Our target is a peptidase, with this sequence: MIKKFKHKGLEELFESGNAKGINPEHTSRLRKILALLETAETLEDMNLPGLHLHQLKGSRRGTWAVRVSGNWRVTFRLKEGDIIDVDYEDYH

We start from this antibody Fv, numbered sequentially along each chain: VH: QVQLVQSGAEVKKPGASVKVSCKAFGYINIDYGMHWVRQAPGQGLEWVGWIRPSDGRTNYAQKFQGRVTMTRDTSISTAYMELSRLRSDDTAVYYCARRTEDVSGFNIWGQGTMVTVSS VL: DIQMTQSPSSVSASVGDRVTIACRASESILTLLNWYQQRPGKAPQLLIYAASRLVSGVPSRFSGSGSGTDFTLTINSLQPEDFATYYCQQFLTYQRTFGGGTKLEIK

Folding the sequences together gives this model.
Amino acid sequence: MIKKFKHKGLEELFESGNAKGINPEHTSRLRKILALLETAETLEDMNLPGLHLHQLKGSRRGTWAVRVSGNWRVTFRLKEGDIIDVDYEDYH
Amino acid sequence: QVQLVQSGAEVKKPGASVKVSCKAFGYINIDYGMHWVRQAPGQGLEWVGWIRPSDGRTNYAQKFQGRVTMTRDTSISTAYMELSRLRSDDTAVYYCARRTEDVSGFNIWGQGTMVTVSS
Amino acid sequence: DIQMTQSPSSVSASVGDRVTIACRASESILTLLNWYQQRPGKAPQLLIYAASRLVSGVPSRFSGSGSGTDFTLTINSLQPEDFATYYCQQFLTYQRTFGGGTKLEIK
């Protein structure tokens, strides 16, 4: 279950459905990723074809990412069965 | 290796309530949800709701909201589903089901509990 | 809620036949689809999870495919024990919606 967000636009999309802070081309996919993050019970639940689940390296070790589109991804951490630090990033 | 054993069949009148139990034998991870699925005679599967045993969080199918209550007692590895204000179309077999760590679907099912609602 | 539509509702086939069962979601569910087999008088059994991942111990004649909204279950070379009802189920949302089922009968 998602406990904390870093990204305000994602939080608004999740809590109220308000997509104003979100790229319109990504809204449908972001809703699906957020639904999966909310219901996931294990990290392997996120390991789906096309999501490209992977752990970030170096100082960001412990943070995981799934792909939205192009270089855009949703990042998050697991803590005691819950999802925290949910963010929406352009990887460059 | 994990087995779910449900309480016995029930016959109820319209307007009554029923409480079905589901006891787990063997190792269970209390962070995985216990789901309830029903099947009316000759009909398909219908998801009723879910409870997470570790913290008691629930989610119910919209058609059951306000009539179903799911609870658990982790000390005896038992989940409960209570359905109130019964009507004849609640006649069904009620299953409890859950996942294991290695698959994301329901690979462990109770034997089912027949609930018959008739006047 | 996400609606799951199965087709056909029933199919007659012979031992040795290849059968394909379709499941369509009302919106994209990524690959978050399970397939179950139910024999008469028995609880359902999980066959396939995450669209295409075969449960250990399930015969290799069963396979699943699809993503997004359109999914299929294929049974190659039907055996007598395969005559049962098959259900798809989405698990993207808490509302673990099932399809209406496909009854596979002996011809």
């Amino acid at each position: 279950m998602i406990k904390k967000f870093k990204h305000k636009g994602l939080e608004e999309l999740f809590e109220s459905g308000n997509a104003k802070g979100i790229n319109p081309e990504h809204t449908s996919r972001l809703r699906k990723i957020l639904a999966l993050l909310e219901t996931a019970e294990t990290l392997e639940d996120m390991n789906l074809p096309g999501l490209h689940l992977h752990q970030l390296k170096g100082s960001r070790r412990g943070t995981w990412a799934v792909r939205v589109s192009g270089n855009w991804r949703v990042t998050f951490r697991l803590k005691e069965g819950d999802i925290i630090d949910v963010d929406y990033e352009d990887y460059h | 290796q994990v087995q779910l054993v449900q309480s016995g069949a029930e016959v109820k009148k319209p307007g009554a309530s029923v409480k079905v139990s589901c006891k787990a034998f063997g190792y269970i991870n209390i962070d995985y949800g216990m789901h309830w699925v029903r099947q009316a005679p000759g009909q398909g599967l219908e998801w009723v709701g879910w409870i997470r045993p570790s913290d008691g969080r629930t989610n119910y199918a919209q058609k059951f909201q306000g009539r179903v209550t799911m609870t658990r007692d982790t000390s005896i590895s038992t989940a409960y589903m209570e359905l109130s204000r019964l009507r004849s179309d609640d006649t069904a077999v009620y299953y409890c089901a859950r996942r294991t760590e290695d698959v994301s679907g329901f690979n462990i099912w109770g034997q089912g509990t027949m609930v018959t609602v008739s006047s | 809620d996400i609606q799951m539509t199965q087709s056909p509702s029933s199919v007659s086939a012979s031992v040795g036949d290849r059968v394909t069962i379709a499941c369509r979601a009302s919106e994209s569910i990524l690959t978050l689809l399970n397939w179950y087999q139910q024999r008469p008088g028995k609880a359902p059994q999980l066959l396939i999870y995450a669209a295409s991942r075969l449960v250990s111990g399930v015969p290799s004649r069963f396979s699943g495919s699809g993503s997004g909204t359109d999914f299929t279950l294929t049974i190659n070379s039907l055996q007598p024990e395969d005559f049962a009802t098959y259900y798809c189920q989405q698990f993207l949302t808490y509302q673990r919606t099932f399809g209406g089922g496909t009854k596979l009968e002996i011809k």

The structures are modelled, so every effect on binding is a prediction rather than a measurement.

The first variant takes VL Ala50, which just grazes target Leu48, to Leu. With this swap in place, the binder is predicted to fall far below its parent, the best design so far. Leucine makes no better contact with Leu48. It may be too bulky, though the contacts don't explain the loss.

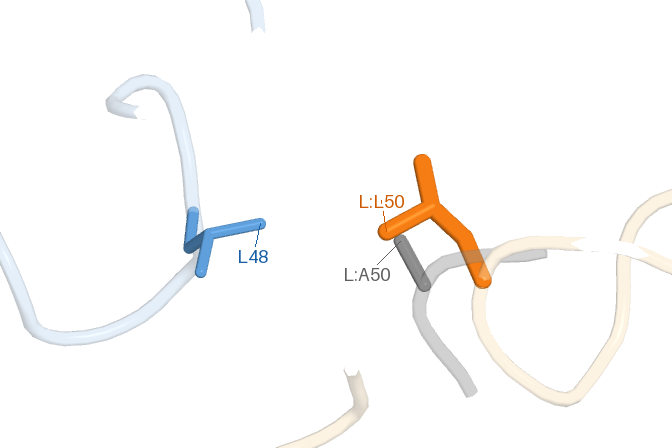
VL Ala50 to Leu beside target Leu48, with the old side chain gray, the new one orange and the target's residues blue. Here and below, any dashes link polar atoms that lie close in one sampled model; only those that persist from model to model count as bonds in the text.

Next is VH Arg99 to Phe, in CDR-H3, where the arginine forms salt bridges with target Glu41 and Asp45. Swapping in phenylalanine is expected to leave a far weaker binder. The ring lies against both acids, and although hydrogen bonds appear elsewhere, covering charges with a nonpolar group is probably costly.

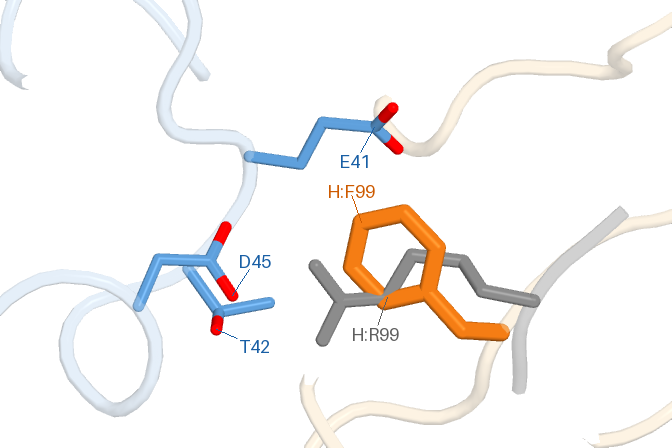
VH Arg99 to Phe, with target Glu41, Thr42 and Asp45.

In CDR-L1, VL Glu27 to Met replaces an acid paired with target Lys32. There is reason to expect weaker binding. Methionine finds no lasting partner, and the backbone of VL Ser28 loses its hydrogen bond to that lysine, suggesting that the salt bridge steadies this stretch of loop.

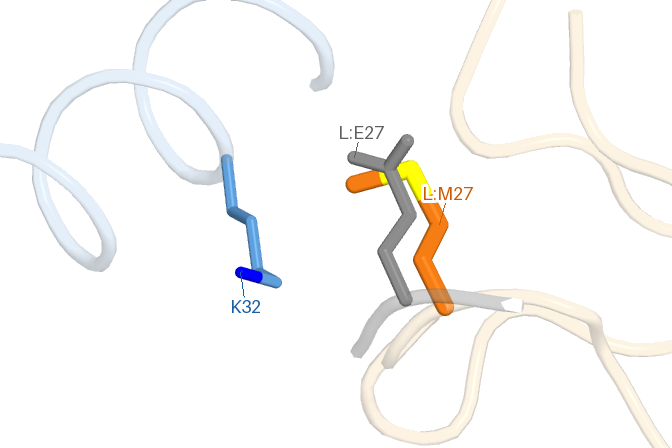
VL Glu27 to Met, with target Lys32.

Back at the arginine bridging target Glu41 and Asp45, we have VH Arg99 to Gln. For this mutant, predicted binding is enhanced, and it becomes the parent. Glutamine hydrogen-bonds to target Asp45 and rests against Glu41 and Thr42, while VH His35 and Trp50 gain hydrogen bonds to Glu41. A smaller polar group may satisfy these acids with less crowding.

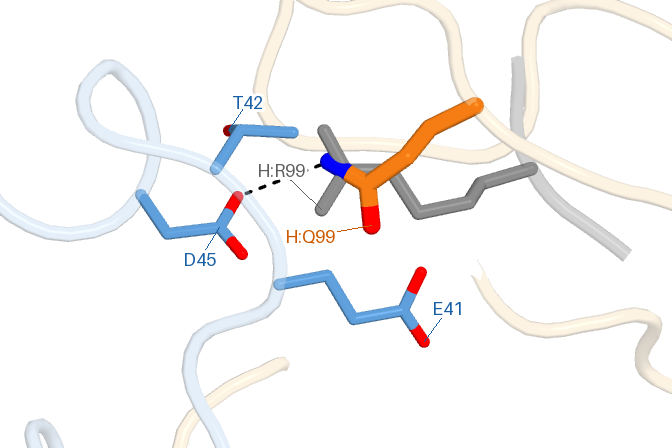
VH Arg99 to Gln, with target Glu41, Thr42 and Asp45.

Now consider VL Leu92 to Trp, in CDR-L3. The leucine sits on a target helix at Ala35 and Leu36, its backbone hydrogen-bonded to Thr39. With tryptophan there, the binder is predicted to underperform the parent badly. No reliable bound arrangement emerges, so we can only suspect that the ring is too large.

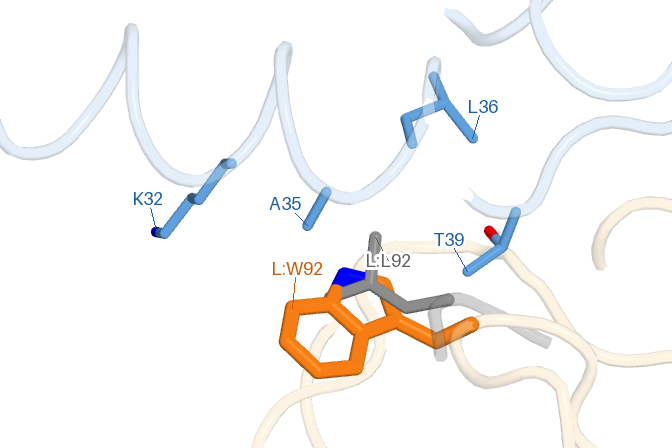
VL Leu92 to Trp, with target Lys32, Ala35, Leu36 and Thr39.

VH Glu101 to Leu changes a CDR-H3 residue that only brushes target Thr42 and Glu44. Bringing in leucine is expected to make a much weaker binder. Its own contacts stay marginal, but hydrogen bonds vanish from VH Ser104 to target Asp45 and from VL Tyr49 to target Glu44. Perhaps leucine unsettles the loop and its neighbours.

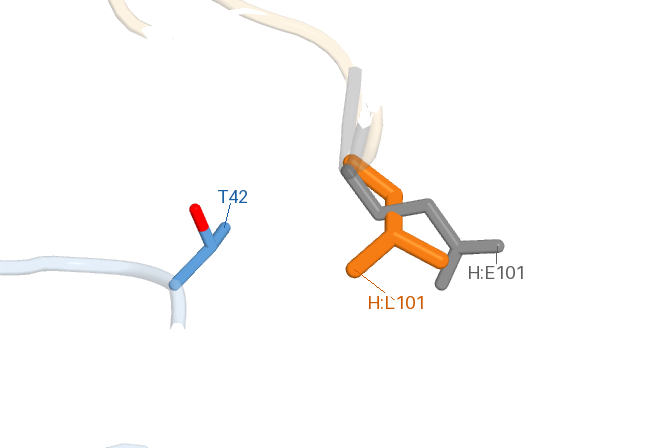
VH Glu101 to Leu, with target Thr42.

The next variant combines VH Asp31 to Gln with VL Tyr49 to Ala. The CDR-H1 aspartate touches target Gly81, while the framework tyrosine leans on target Glu44 and hydrogen-bonds to it. We can expect the pair to weaken binding. Glutamine shifts to target Glu80, and alanine loses touch with the target. Removing the tyrosine could outweigh the contacts gained elsewhere, but we cannot separate the swaps.

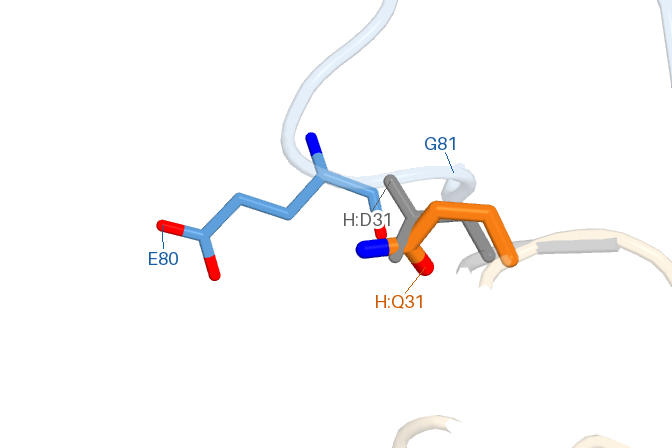
VH Asp31 to Gln, with target Glu80 and Gly81.

In CDR-H2, VH Arg57 to Glu reverses the charge of a residue lying against target Met1. This mutant's computed binding is sharply diminished. Its placement on the target is uncertain, but repulsion from nearby target acids such as Asp82 is a plausible cause.

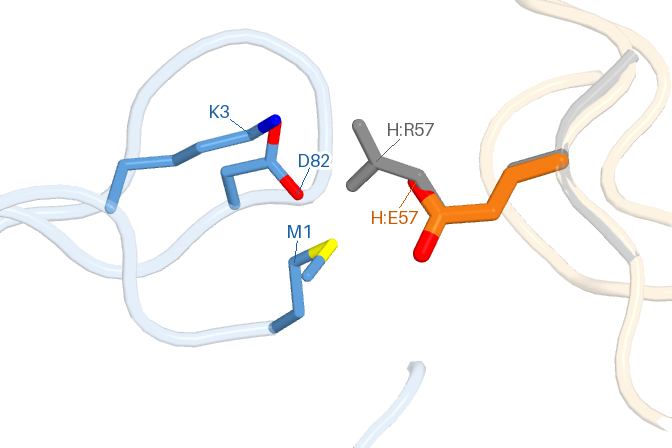
VH Arg57 to Glu, overlaid on the parent's pose, with target Met1, Lys3 and Asp82.

VH Gly33 to Leu adds a side chain where the CDR-H1 backbone hydrogen-bonds to target Glu41. With leucine in place, the binder is predicted to trail the parent. The backbone bond survives and leucine touches Glu41, but that acid loses its bond to VH Trp50 and pairs with VL Arg96. The bulk may disturb a well-fitted polar cluster.

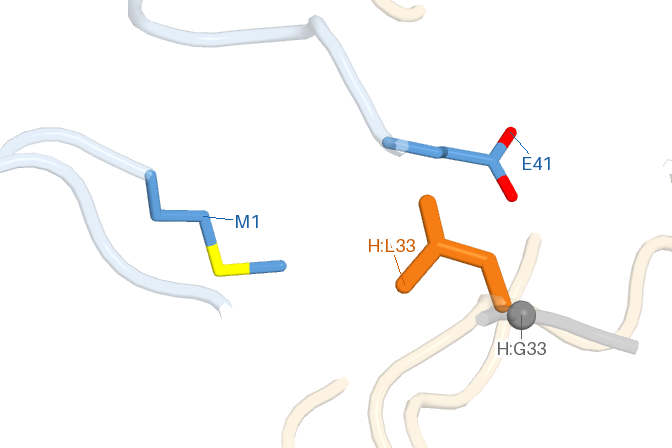
VH Gly33 to Leu, with target Met1 and Glu41.

Over in CDR-L3 comes VL Tyr94 to Leu. The tyrosine covers target Glu38 and Thr39, hydrogen-bonding to the glutamate's side chain and backbone. Swapping in leucine is expected to leave a far weaker binder. It keeps only the Thr39 contact, while VL Leu30 and Leu92 slip off target Leu48 and Leu36, respectively. A shorter, wholly nonpolar residue seems to suit this site poorly.

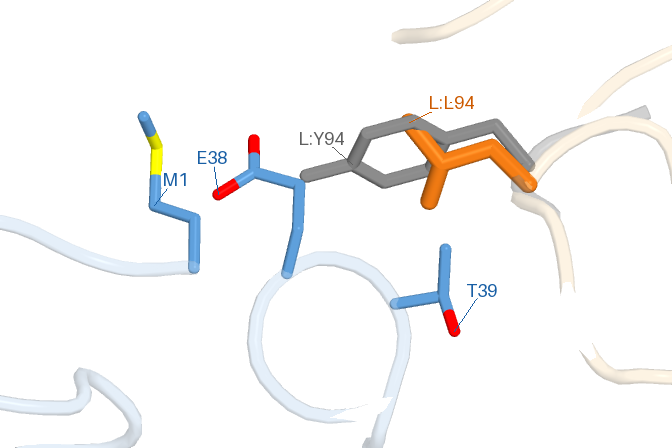
VL Tyr94 to Leu, with target Met1, Glu38 and Thr39.

VL Leu30 to Ile moves a branch point in a CDR-L1 side chain resting on target Lys32 and Leu48. There is reason to expect that this weakens binding. Isoleucine touches the same residues, so the contacts offer no clear explanation, although its shape may fit less well.

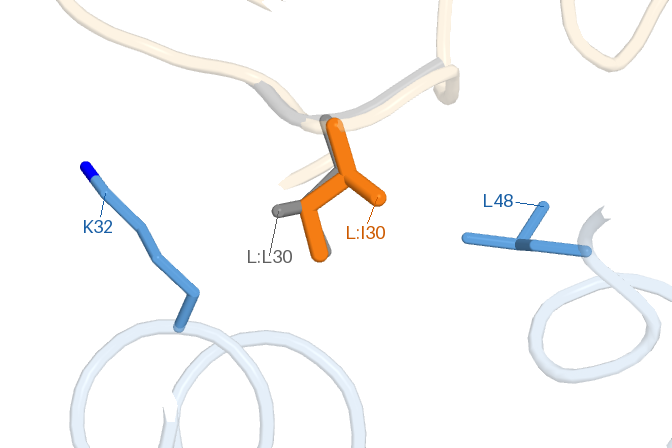
VL Leu30 to Ile, with target Lys32 and Leu48.

In the same loop, VL Leu32 to Ala shortens a side chain touching target Leu36 and Leu48. Here the mutant's modelled binding is enhanced, and we carry it forward. Alanine keeps the Leu48 contact, VL Thr31 now reaches target Pro49, and VL Arg53 settles against target Asn47. Despite hydrogen bonds lost elsewhere, less bulk probably lets the loop sit closer.

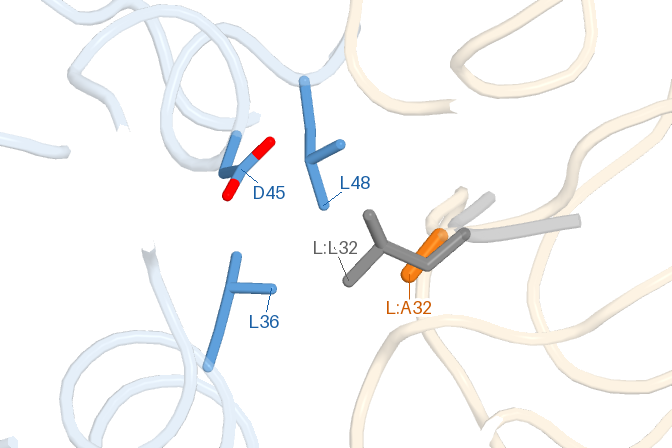
VL Leu32 to Ala, with target Leu36, Asp45 and Leu48.

Then VL Thr31 to Ala arrives together with VL Gln95 to Pro. The threonine touches target Pro49 and hydrogen-bonds to its backbone; the glutamine, in CDR-L3, has no regular partner on the target. With both in place, the binder is predicted to outperform the parent, and replaces it. Alanine still meets Pro49, and the new proline stays off the target. VL Arg96 gains a hydrogen bond to target Thr39, while VL Tyr94 lets go of target Glu38. Proline may shape its loop favourably, but either swap could be responsible.

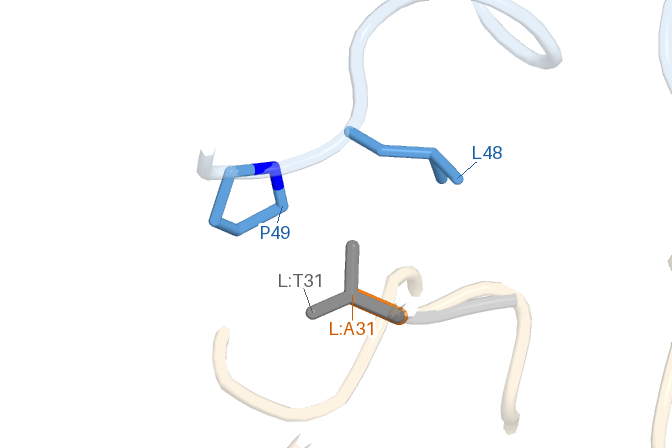
VL Thr31 to Ala, with target Leu48 and Pro49.

Another pair is VH Arg57 to Lys with VH Glu101 to Gly. The arginine lies on target Met1, near the like charge of Lys3, and the glutamate skims target Thr42 and Glu44. Swapping in both is expected to leave about as good a binder, so the parent stays. The contacts at both positions are unchanged. Unless the effects cancel, lysine can stand in for arginine and the glutamate is dispensable.

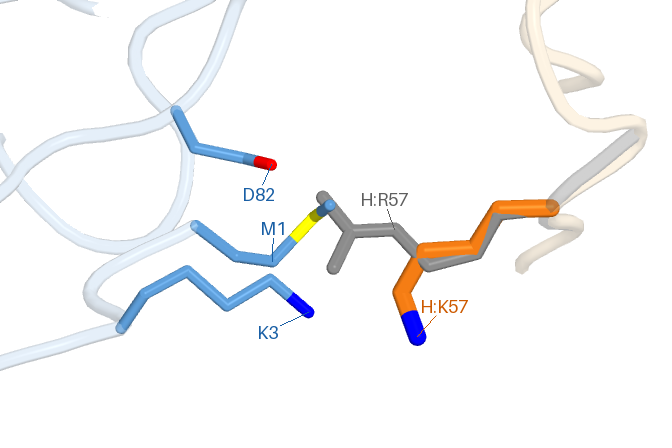
VH Arg57 to Lys, with target Met1, Lys3 and Asp82.

VL Tyr94 to Arg replaces a ring that now touches only target Thr39. We can expect binding to be about the same, and the parent is kept. Arginine holds that contact and hydrogen-bonds to the Thr39 backbone, while VL Arg96 trades its bonds to Thr39 for salt bridges with target Glu41 and Asp45. The gains and losses probably balance.

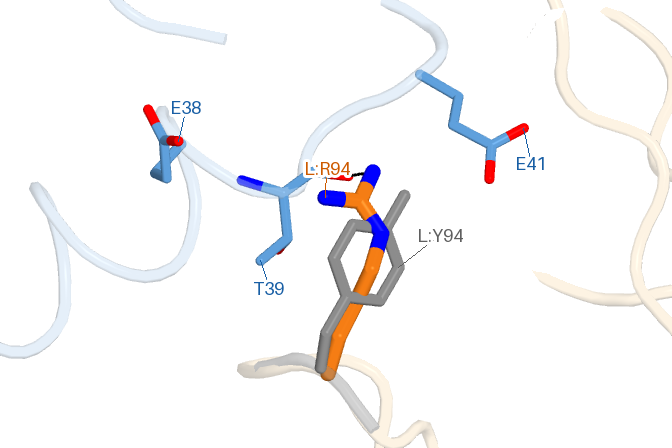
VL Tyr94 to Arg, with target Glu38, Thr39 and Glu41.

The best design overall carries VH Arg99 to Gln, along with VL Thr31 to Ala, Leu32 to Ala and Gln95 to Pro. It is predicted to bind far better than the start, through a confidently modelled interface, and its sequence is: VH: QVQLVQSGAEVKKPGASVKVSCKAFGYINIDYGMHWVRQAPGQGLEWVGWIRPSDGRTNYAQKFQGRVTMTRDTSISTAYMELSRLRSDDTAVYYCARQTEDVSGFNIWGQGTMVTVSS VL: DIQMTQSPSSVSASVGDRVTIACRASESILAALNWYQQRPGKAPQLLIYAASRLVSGVPSRFSGSGSGTDFTLTINSLQPEDFATYYCQQFLTYPRTFGGGTKLEIK

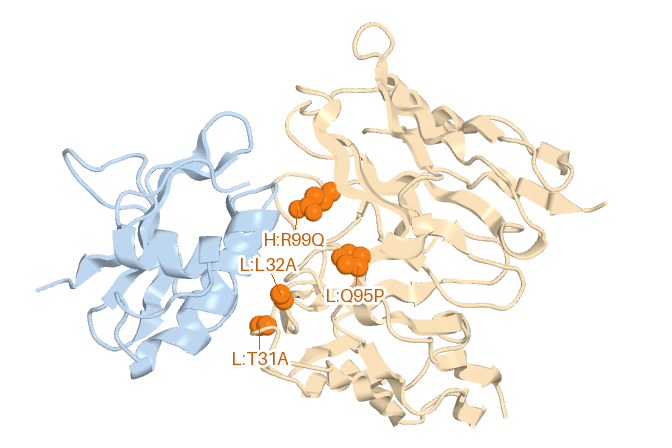
The whole final complex, with the target pale blue, the binder pale orange and the side chains that differ from the start as orange spheres.

So what does this target want? At its acidic patch of Glu41, Glu44 and Asp45, the predictions favour polar partners: glutamine at VH 99, supported by VH His35, the backbone of VH Gly33, and VL Tyr49 and Arg53. Across its nonpolar surface of Ala35, Leu36, Leu48 and Pro49, they favour VL Leu30, Phe91 and Leu92, with small alanines at VL 32 and 50. VL Ala31 and Pro95 are supported only as a pair. Around the edges, the preferred design sets VL Glu27 against target Lys32 and VH Arg52 against target Asp82, with a positive residue at VH 57 and a long, polar-tipped one at VL 94.

The predictions argue against extra bulk at VH 33, VL 50 or VL 92, against isoleucine at VL 30, and against an acid at VH 57. They also disfavour large, purely nonpolar side chains at VH 99, VH 101, VL 27 and VL 94.